Mutating a minibinder against a Geomicrobium chemotaxis protein

The target was a methyl-accepting chemotaxis protein from an unclassified Geomicrobium, possibly just one domain of it.

Target sequence: MLEGTGEVASNISDRDEILQSLDSIHSQINQELNTIGQAIENVDAEELPSDIEEFSVDLSDYSAELSQFIDEYRHNLSAQSEYFETLSNEEADFADITDGIENVNETHRAMNAHWYELEDTLISMQEILANFEMPTPEEEGE

Starting binder: MIDLNSPRFSRLSPGQKEILRHIVRAEILAPPFRELPKEHMRRFRELVRSSGFDAGSGLETDF

Backbone model:
């Protein structure tokens, strides 16, 4: 009885659905970035509070970090699939298994690094919105 | 939750409000759902354990 093959395939398939959800979120964020950029063109520079520009920079950074996270997540799923295939291969040796473990761990650590960057950027974005201020009529700035 | 009808934003022009509306939409979309990466880790740990290989494997399974 070969219960392991169905369980591995199902586990990886379920996690691929998480990846597809992240791709969809990333696409929607890029759509909002594009819309914001177009809307900014309809506003004079003097009417554009610096908080809006700061948020747009953070949102662009967030989108780039999310793309990197998704890439490493995709690599990690591929590495896991290869690793479990190696475990099932009668001709695989210890070096093959060790290489598989290292590949999984490398992509796992890359995912984690991007995850922490996403958290930092999100906190910054939330702080900008919480502290948003209007330009005063006496916009002397200097 | 950001409320665009708040007095904080009453002095914005229509164009500024349009920008901010899309910024709020993006902020709602942007949270890394802490649950998605945690679900990934949970399912990975389950796979490692069910393979009978988790003890001494050297696989990293934590954030």
């Amino acid at each position: 009885m070969l219960e392991g093959t169905g369980e591995v395939a199902s586990n990886i398939s379920d996690r691929d659905e998480i990846l597809q959800s992240l791709d969809s979120i990333h696409s929607q964020i890029n759509q909002e970035l594009n819309t914001i950029g177009q809307a900014i063109e309809n506003v004079d520079a003097e009417e554009l509070p610096s908080d809006i520009e700061e948020f747009s920079v953070d949102l662009s950074d967030y989108s780039a970090e999310l793309s990197q996270f998704i890439d490493e997540y995709r690599h990690n799923l591929s590495a896991q699939s290869e690793y479990f295939e190696t475990l099932s291969n009668e001709e695989a040796d210890f070096a093959d298994i060790t290489d598989g473990i290292e590949n999984v761990n490398e992509t796992h650590r890359a995912m984690n690094a991007h995850w922490y960057e996403l958290e930092d950027t999100l906190i910054s974005m939330q702080e900008i919105l919480a502290n948003f201020e209007m330009p005063t009529p006496e916009e002397e700035g200097e | 939750m950001i409320d665009l009808n708040s007095p904080r934003f009453s002095r914005l022009s229509p164009g500024q409000k349009e920008i901010l509306r899309h910024i709020v939409r993006a902020e709602i979309l942007a949270p890394p759902f802490r649950e998605l990466p945690k679900e990934h880790m949970r399912r990975f740990r389950e796979l490692v354990r069910s393979s009978g290989f988790d003890a001494g494997s050297g696989l990293e399974t934590d954030f």

All structures, and all judgments of whether binding rose, fell or held, were computed rather than measured.

1. Q16M changed a glutamine early in the binder's long helix that lay against target Glu47 and hydrogen-bonded to its backbone. With this mutation, binding was predicted to be better, and the variant became the baseline. Met16 gave up the hydrogen bond but packed against target Val43, Glu47 and Pro49. A flexible, nonpolar side chain probably suited this partly greasy stretch better than an amide did.

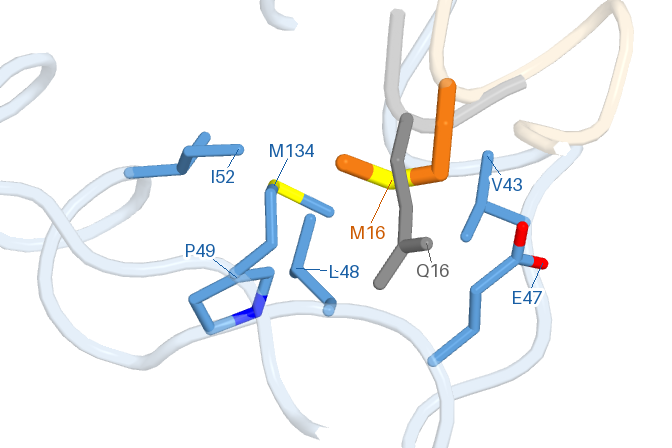
Q16M near target Val43, Glu47 and Pro49, with the old side chain gray, the new one orange and target residues blue. Throughout, dashed lines are the polar contacts of just the one model drawn; the description keeps to bonds found in a majority of the models.

2. P37A replaced a mid-helix proline resting on target Phe69 and Trp115. The computed verdict was improved binding, so Ala37 joined Met16 in the baseline. Alanine touched the same aromatic rings, which left the gain unexplained by its contacts. Proline lacks the backbone NH needed for helical hydrogen bonding, so alanine may have steadied the helix while remaining small enough to fit.

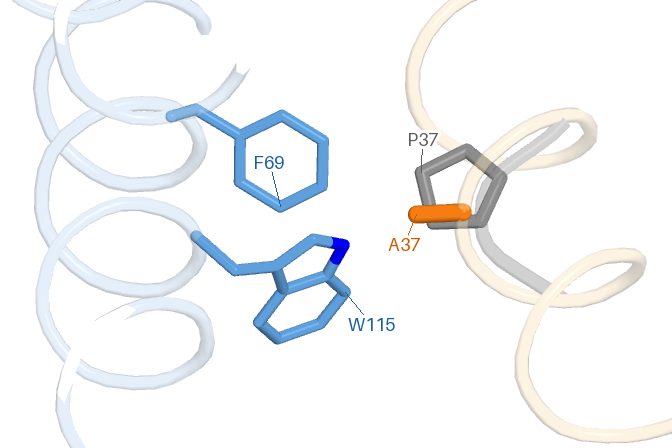
P37A beside target Phe69 and Trp115.

3. R25Q/L59R/E60F altered helical Arg25, which touched target Glu32, and two residues in the binder's tail. Leu59 lay on target Tyr83, Ile101 and Val104, while Glu60 contacted Asn105 and His108 and formed a salt bridge with Arg109. Predicted affinity was maintained, and the baseline stood. Gln25 still touched Glu32, Arg59 hydrogen-bonded to target Thr98 and Asn105, and Phe60 took over leucine's hydrophobic patch. Keeping that patch covered may have offset the lost salt bridge.

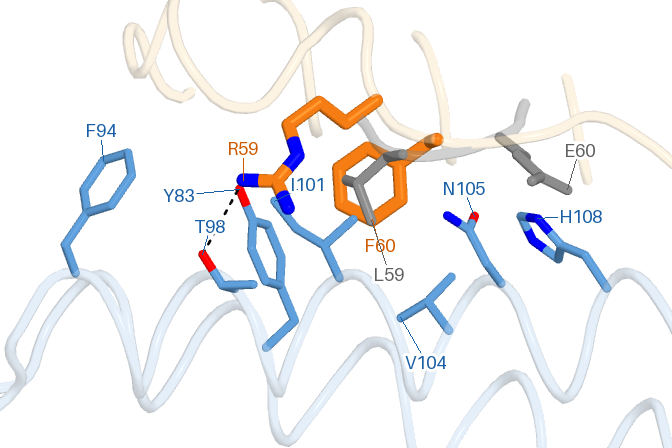
E60F and L59R near target Tyr83, Thr98, Ile101, Val104 and Asn105.

4. D62S changed a tail aspartate whose backbone hydrogen-bonded to target His108 and Asn112. The mutation was predicted to be neutral for binding and was not kept. Serine made the same bonds, presumably because they needed only the main chain.

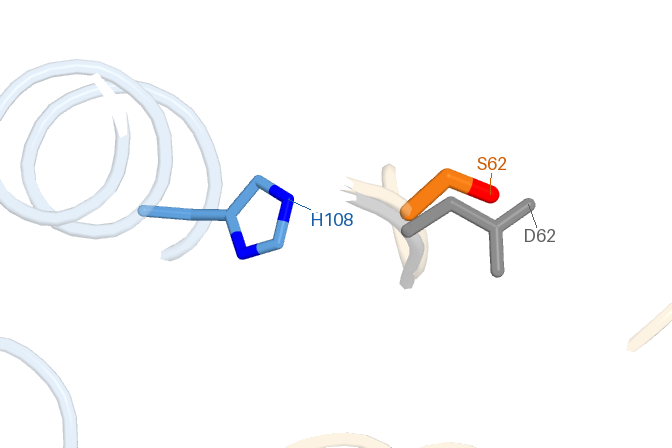
D62S beside target His108.

5. L47A shortened a leucine late in the long helix that packed against target Val8, Asn11 and Phe84. The modelled interface was plausibly as stable as before, so leucine stayed. Ala47 lost Val8 but still reached the other residues, and binder Arg43 lost its salt bridge to target Asp14. This end of the helix apparently had some slack.

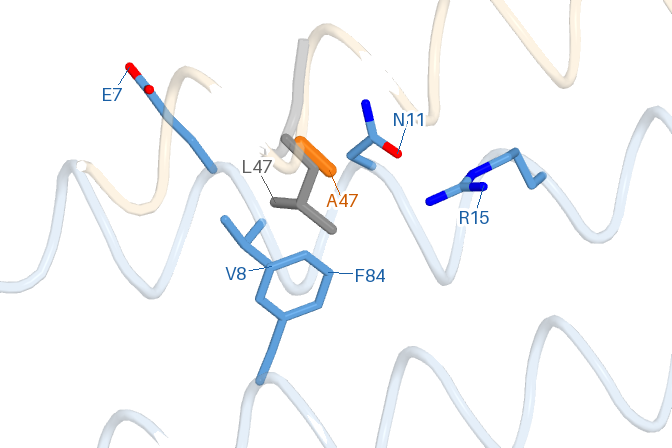
L47A near target Val8, Asn11 and Phe84.

6. S50T added a methyl group to a helical serine that only grazed target Glu7. Binding was expected to be comparable, and the baseline was unchanged. Threonine sat just as loosely, probably leaving its methyl little to pack against.

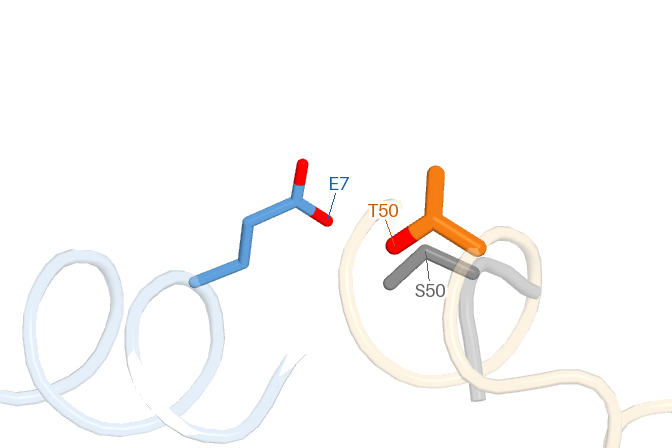
S50T beside target Glu7.

7. R25H/R34M/T61L changed Arg25, which lay against target Glu32; Arg34, which packed on target Glu119 and Leu122 and paired its charge with Glu119; and Thr61, which brushed target His108. The computed verdict was worsened binding, and the variant was dropped. His25 hydrogen-bonded to Glu32, and Leu61 remained peripheral. Met34 touched target Trp115 and Glu119 but could not form the salt bridge. Losing that charge pair on an acidic target was a likely cause, although no variant tested R34M alone.

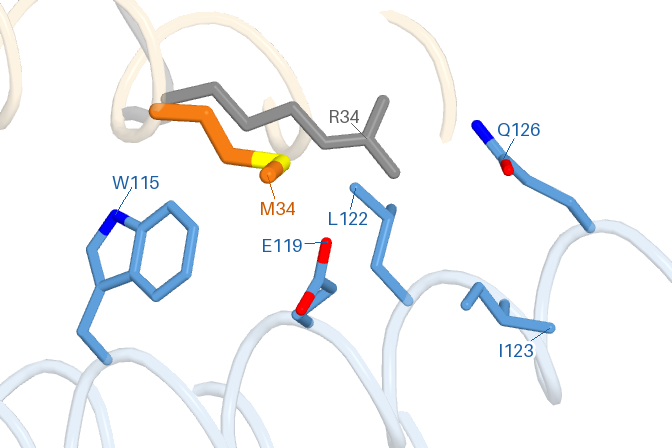
R34M near target Trp115, Glu119 and Leu122.

8. R11G/E18S/L59I removed Arg11's salt bridge from the short helix to target Glu140, trimmed Glu18 where it skimmed target Ala39, and reshaped Leu59 on target Tyr83, Ile101 and Val104. Predicted affinity held level, and none of the mutations was adopted. Gly11 had no lasting contact, Ser18 remained marginal, and Ile59 covered the same patch. The Glu140 bridge seemed dispensable, as it also vanished in several otherwise unrelated neutral variants.

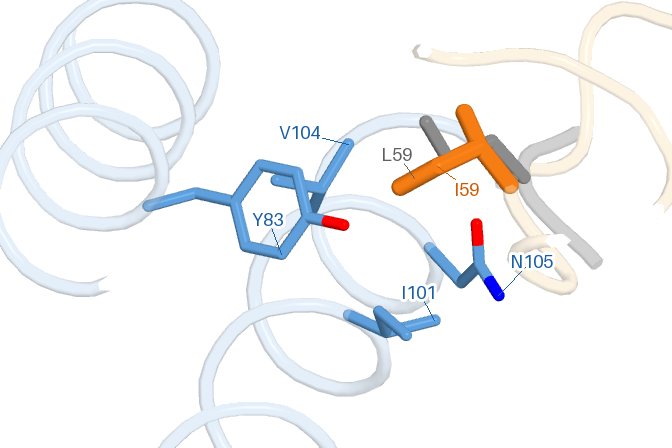
L59I against target Tyr83, Ile101 and Val104.

9. V48I enlarged a helical valine in glancing contact with target Phe84. It was neutral for predicted binding, so valine was retained. Ile48 found no consistent partner, suggesting that extra nonpolar bulk had little to do here.

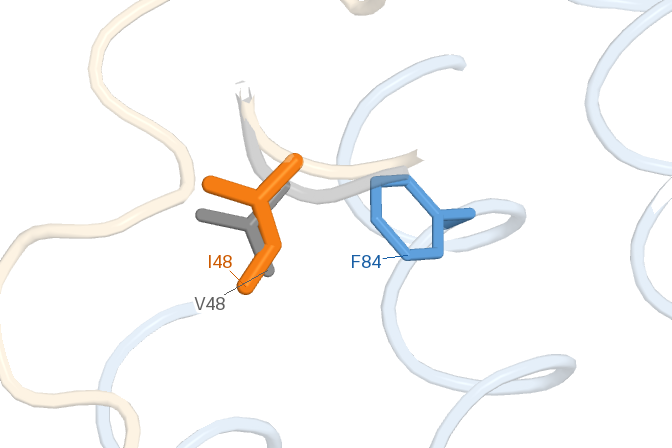
V48I near target Phe84.

10. F9Y/I23M/M41L changed three hydrophobic binder residues. Phe9 rested on target Met134, Ile23 sat among target Ile36, Ile52, Phe55 and Leu129, and Met41 touched target His108 and Met111. The interface was modelled as about equally stable, and the baseline stood. Tyr9 and Leu41 made only faint contact, whereas Met23 kept all of isoleucine's partners. That pocket appeared to accept more than one nonpolar shape.

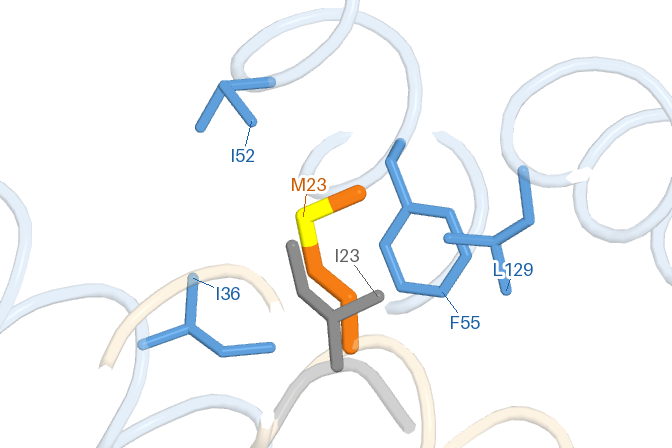
I23M among target Ile36, Ile52, Phe55 and Leu129.

11. E46Y put an aromatic ring at a helical position where glutamate had no regular contact with the target. Binding was likely to be comparable, by the prediction, and the mutation was set aside. Tyr46 packed against target Glu7 and hydrogen-bonded to it. Such a bond at the rim probably gained little over bonding to water.

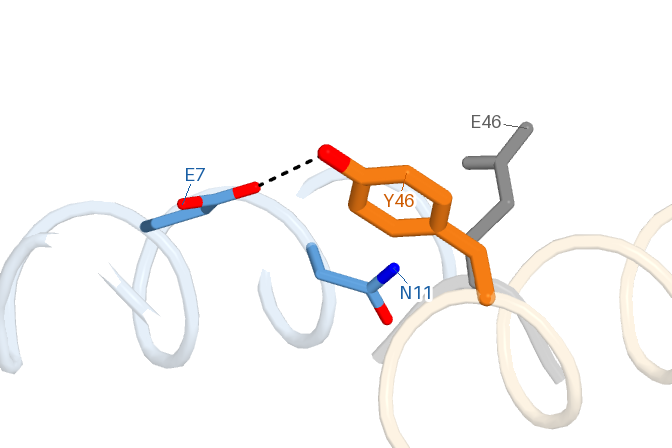
E46Y near target Glu7 and Asn11.

12. F9S/E27A/S57N changed Phe9 on target Met134, Glu27 on target Leu129, and Ser57 at the fringe of target Ile101. The computed verdict was steady binding, with no change of baseline. Each new side chain barely reached its predecessor's partner. Since even shrinking the phenylalanine was tolerated in this combination, these contacts were probably secondary.

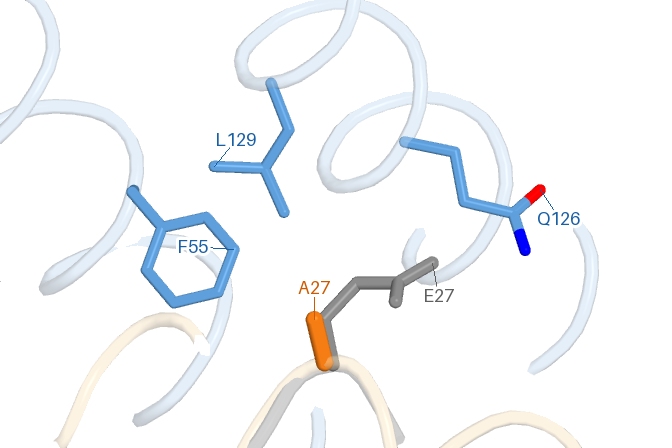
E27A near target Phe55, Gln126 and Leu129.

13. T61N exchanged a tail threonine that lightly touched target His108. Predicted affinity was maintained, and threonine stayed. Asn61 was equally detached from the target, as leucine had been, which suggested that this side chain had little direct role.

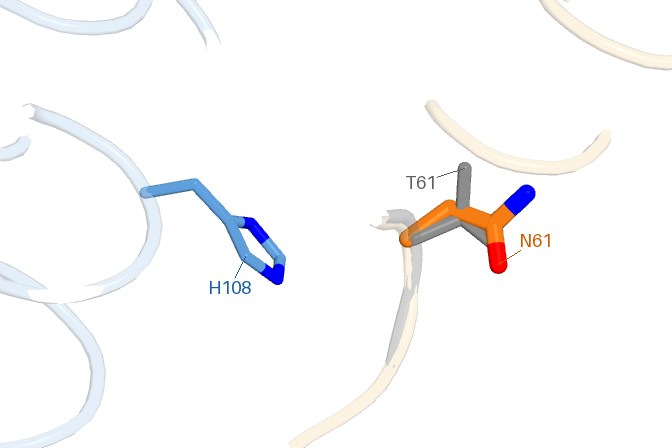
T61N beside target His108.

14. P31Q replaced the long helix's remaining proline, which packed against target Leu122. The mutation was computed to be neutral and was not carried forward. Gln31 only skimmed target Leu122 and Gln126, and binder Ala26 gained contact with target Glu32. Any benefit to the helix may have been cancelled by looser local packing, so removing proline was no general recipe.

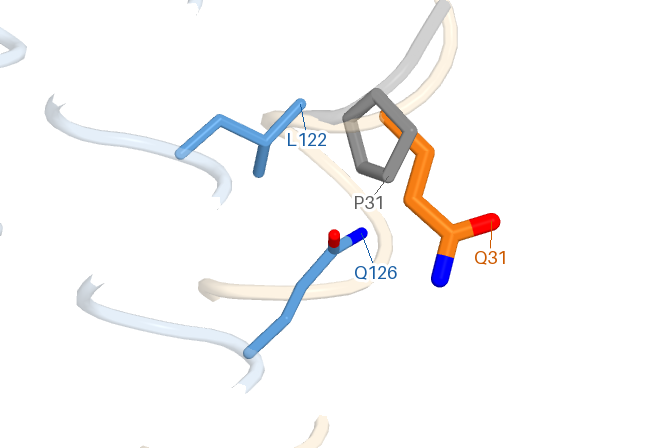
P31Q near target Leu122 and Gln126.

15. R11Y/V48S/F63W changed Arg11, paired with target Glu140; Val48, at the edge of target Phe84; and the terminal Phe63, lying on target Trp115. The predicted interface was plausibly as stable as before, and the baseline remained. Tyr11 settled on target Thr136 and Pro137, Ser48 made no persistent contact, and Trp63 reached target Phe69 as well as Trp115. Meanwhile binder Ala30 lost its backbone hydrogen bond to target Tyr62, so gains and losses may have balanced.

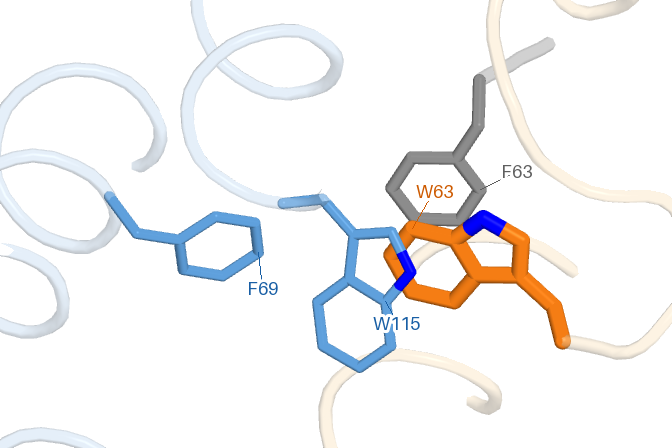
F63W near target Phe69 and Trp115, with the old binder laid onto the new pose.

16. L12A/R43W/L47A altered Leu12, a loop residue without a steady partner; Arg43, which lay along target Asp14 and Arg15 and formed a salt bridge with Asp14; and Leu47, on target Val8, Asn11 and Phe84. Binding was expected to be comparable, so the variant was not adopted. Ala12 touched target Met134, and Ala47 again lost Val8. Trp43 packed on Asn11 and Arg15 and kept a backbone hydrogen bond to Asn11. As with L47A alone, the Asp14 bridge appeared expendable.

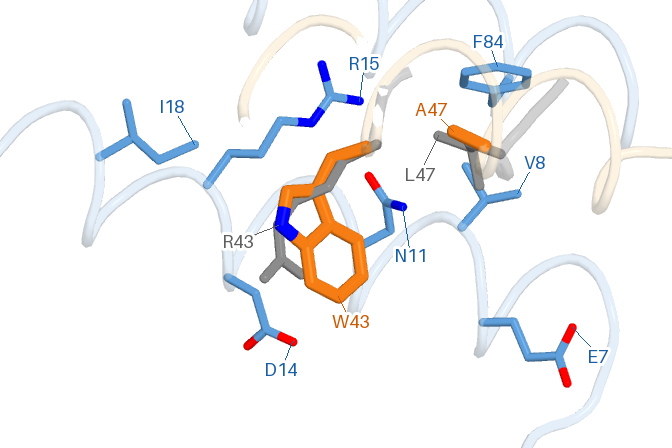
R43W and L47A near target Val8, Asn11, Asp14, Arg15 and Phe84.

17. I23V/H40M/S51Q changed Ile23 in its hydrophobic pocket, Ser51 at the margin of target Phe84, and His40, which touched target Arg15, Tyr73 and Met111 and hydrogen-bonded to Tyr73 and Asn76. The computed verdict was improved binding, and the variant became the baseline. Met40 gave up those bonds and packed against target Arg15, Ile18, Leu19, Phe69 and Tyr73. Val23 lost target Ile52, which binder Leu20 picked up, and Gln51 rested on Phe84. Methionine's fit to a largely nonpolar pocket was an appealing explanation, but the three mutations were never separated.

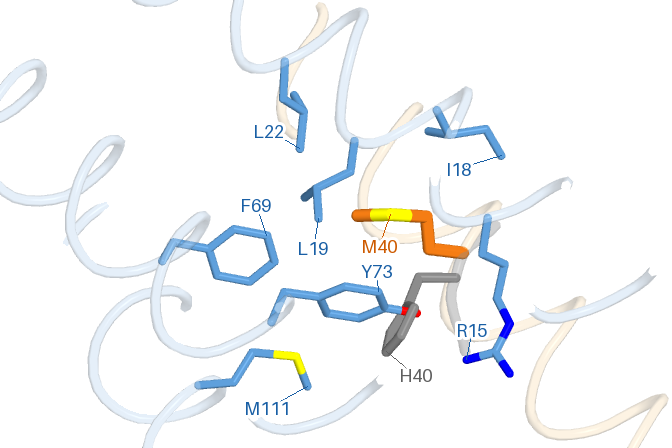
H40M among target Arg15, Ile18, Leu19, Phe69 and Tyr73.

The best design overall carried Q16M/I23V/P37A/H40M/S51Q. It was predicted to bind far better than the starting binder, with a confidently modelled interface.

Final binder: MIDLNSPRFSRLSPGMKEILRHVVRAEILAPPFRELAKEMMRRFRELVRSQGFDAGSGLETDF

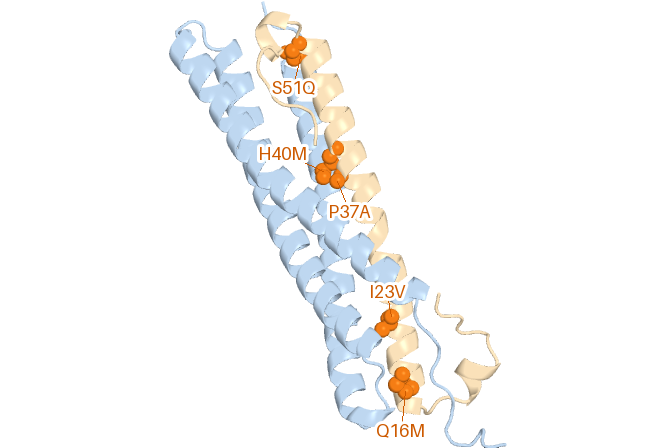
The final complex, with the target pale blue, the binder pale orange and the side chains that differ from the start as orange spheres.

The predictions favored a long helix presenting nonpolar side chains along the target's helices. That meant methionine at binder position 16 near target Pro49, an aliphatic residue at 23 against Ile36, Phe55 and Leu129, and alanine rather than proline at 37 against Phe69 and Trp115. Methionine at 40, beside target Ile18 and Leu19, was favored as part of a combination. Binder Ile19, Phe33, Leu36 and Phe44 also lined the interface, though none was mutated. In the tail, a hydrophobic side chain at 59 or 60 consistently covered target Tyr83, Ile101 and Val104, while the backbone bonded to Asn105, His108 and Asn112.

The predictions also supported keeping binder Arg34 opposite target Glu119, since the only variant that replaced it fared worse, albeit with other mutations present. The salt bridges from binder positions 11 and 43 seemed optional. Added bulk or polar contacts at rim positions 46, 48, 50 and 61 brought no predicted gain, and were best not pursued at the expense of the nonpolar core.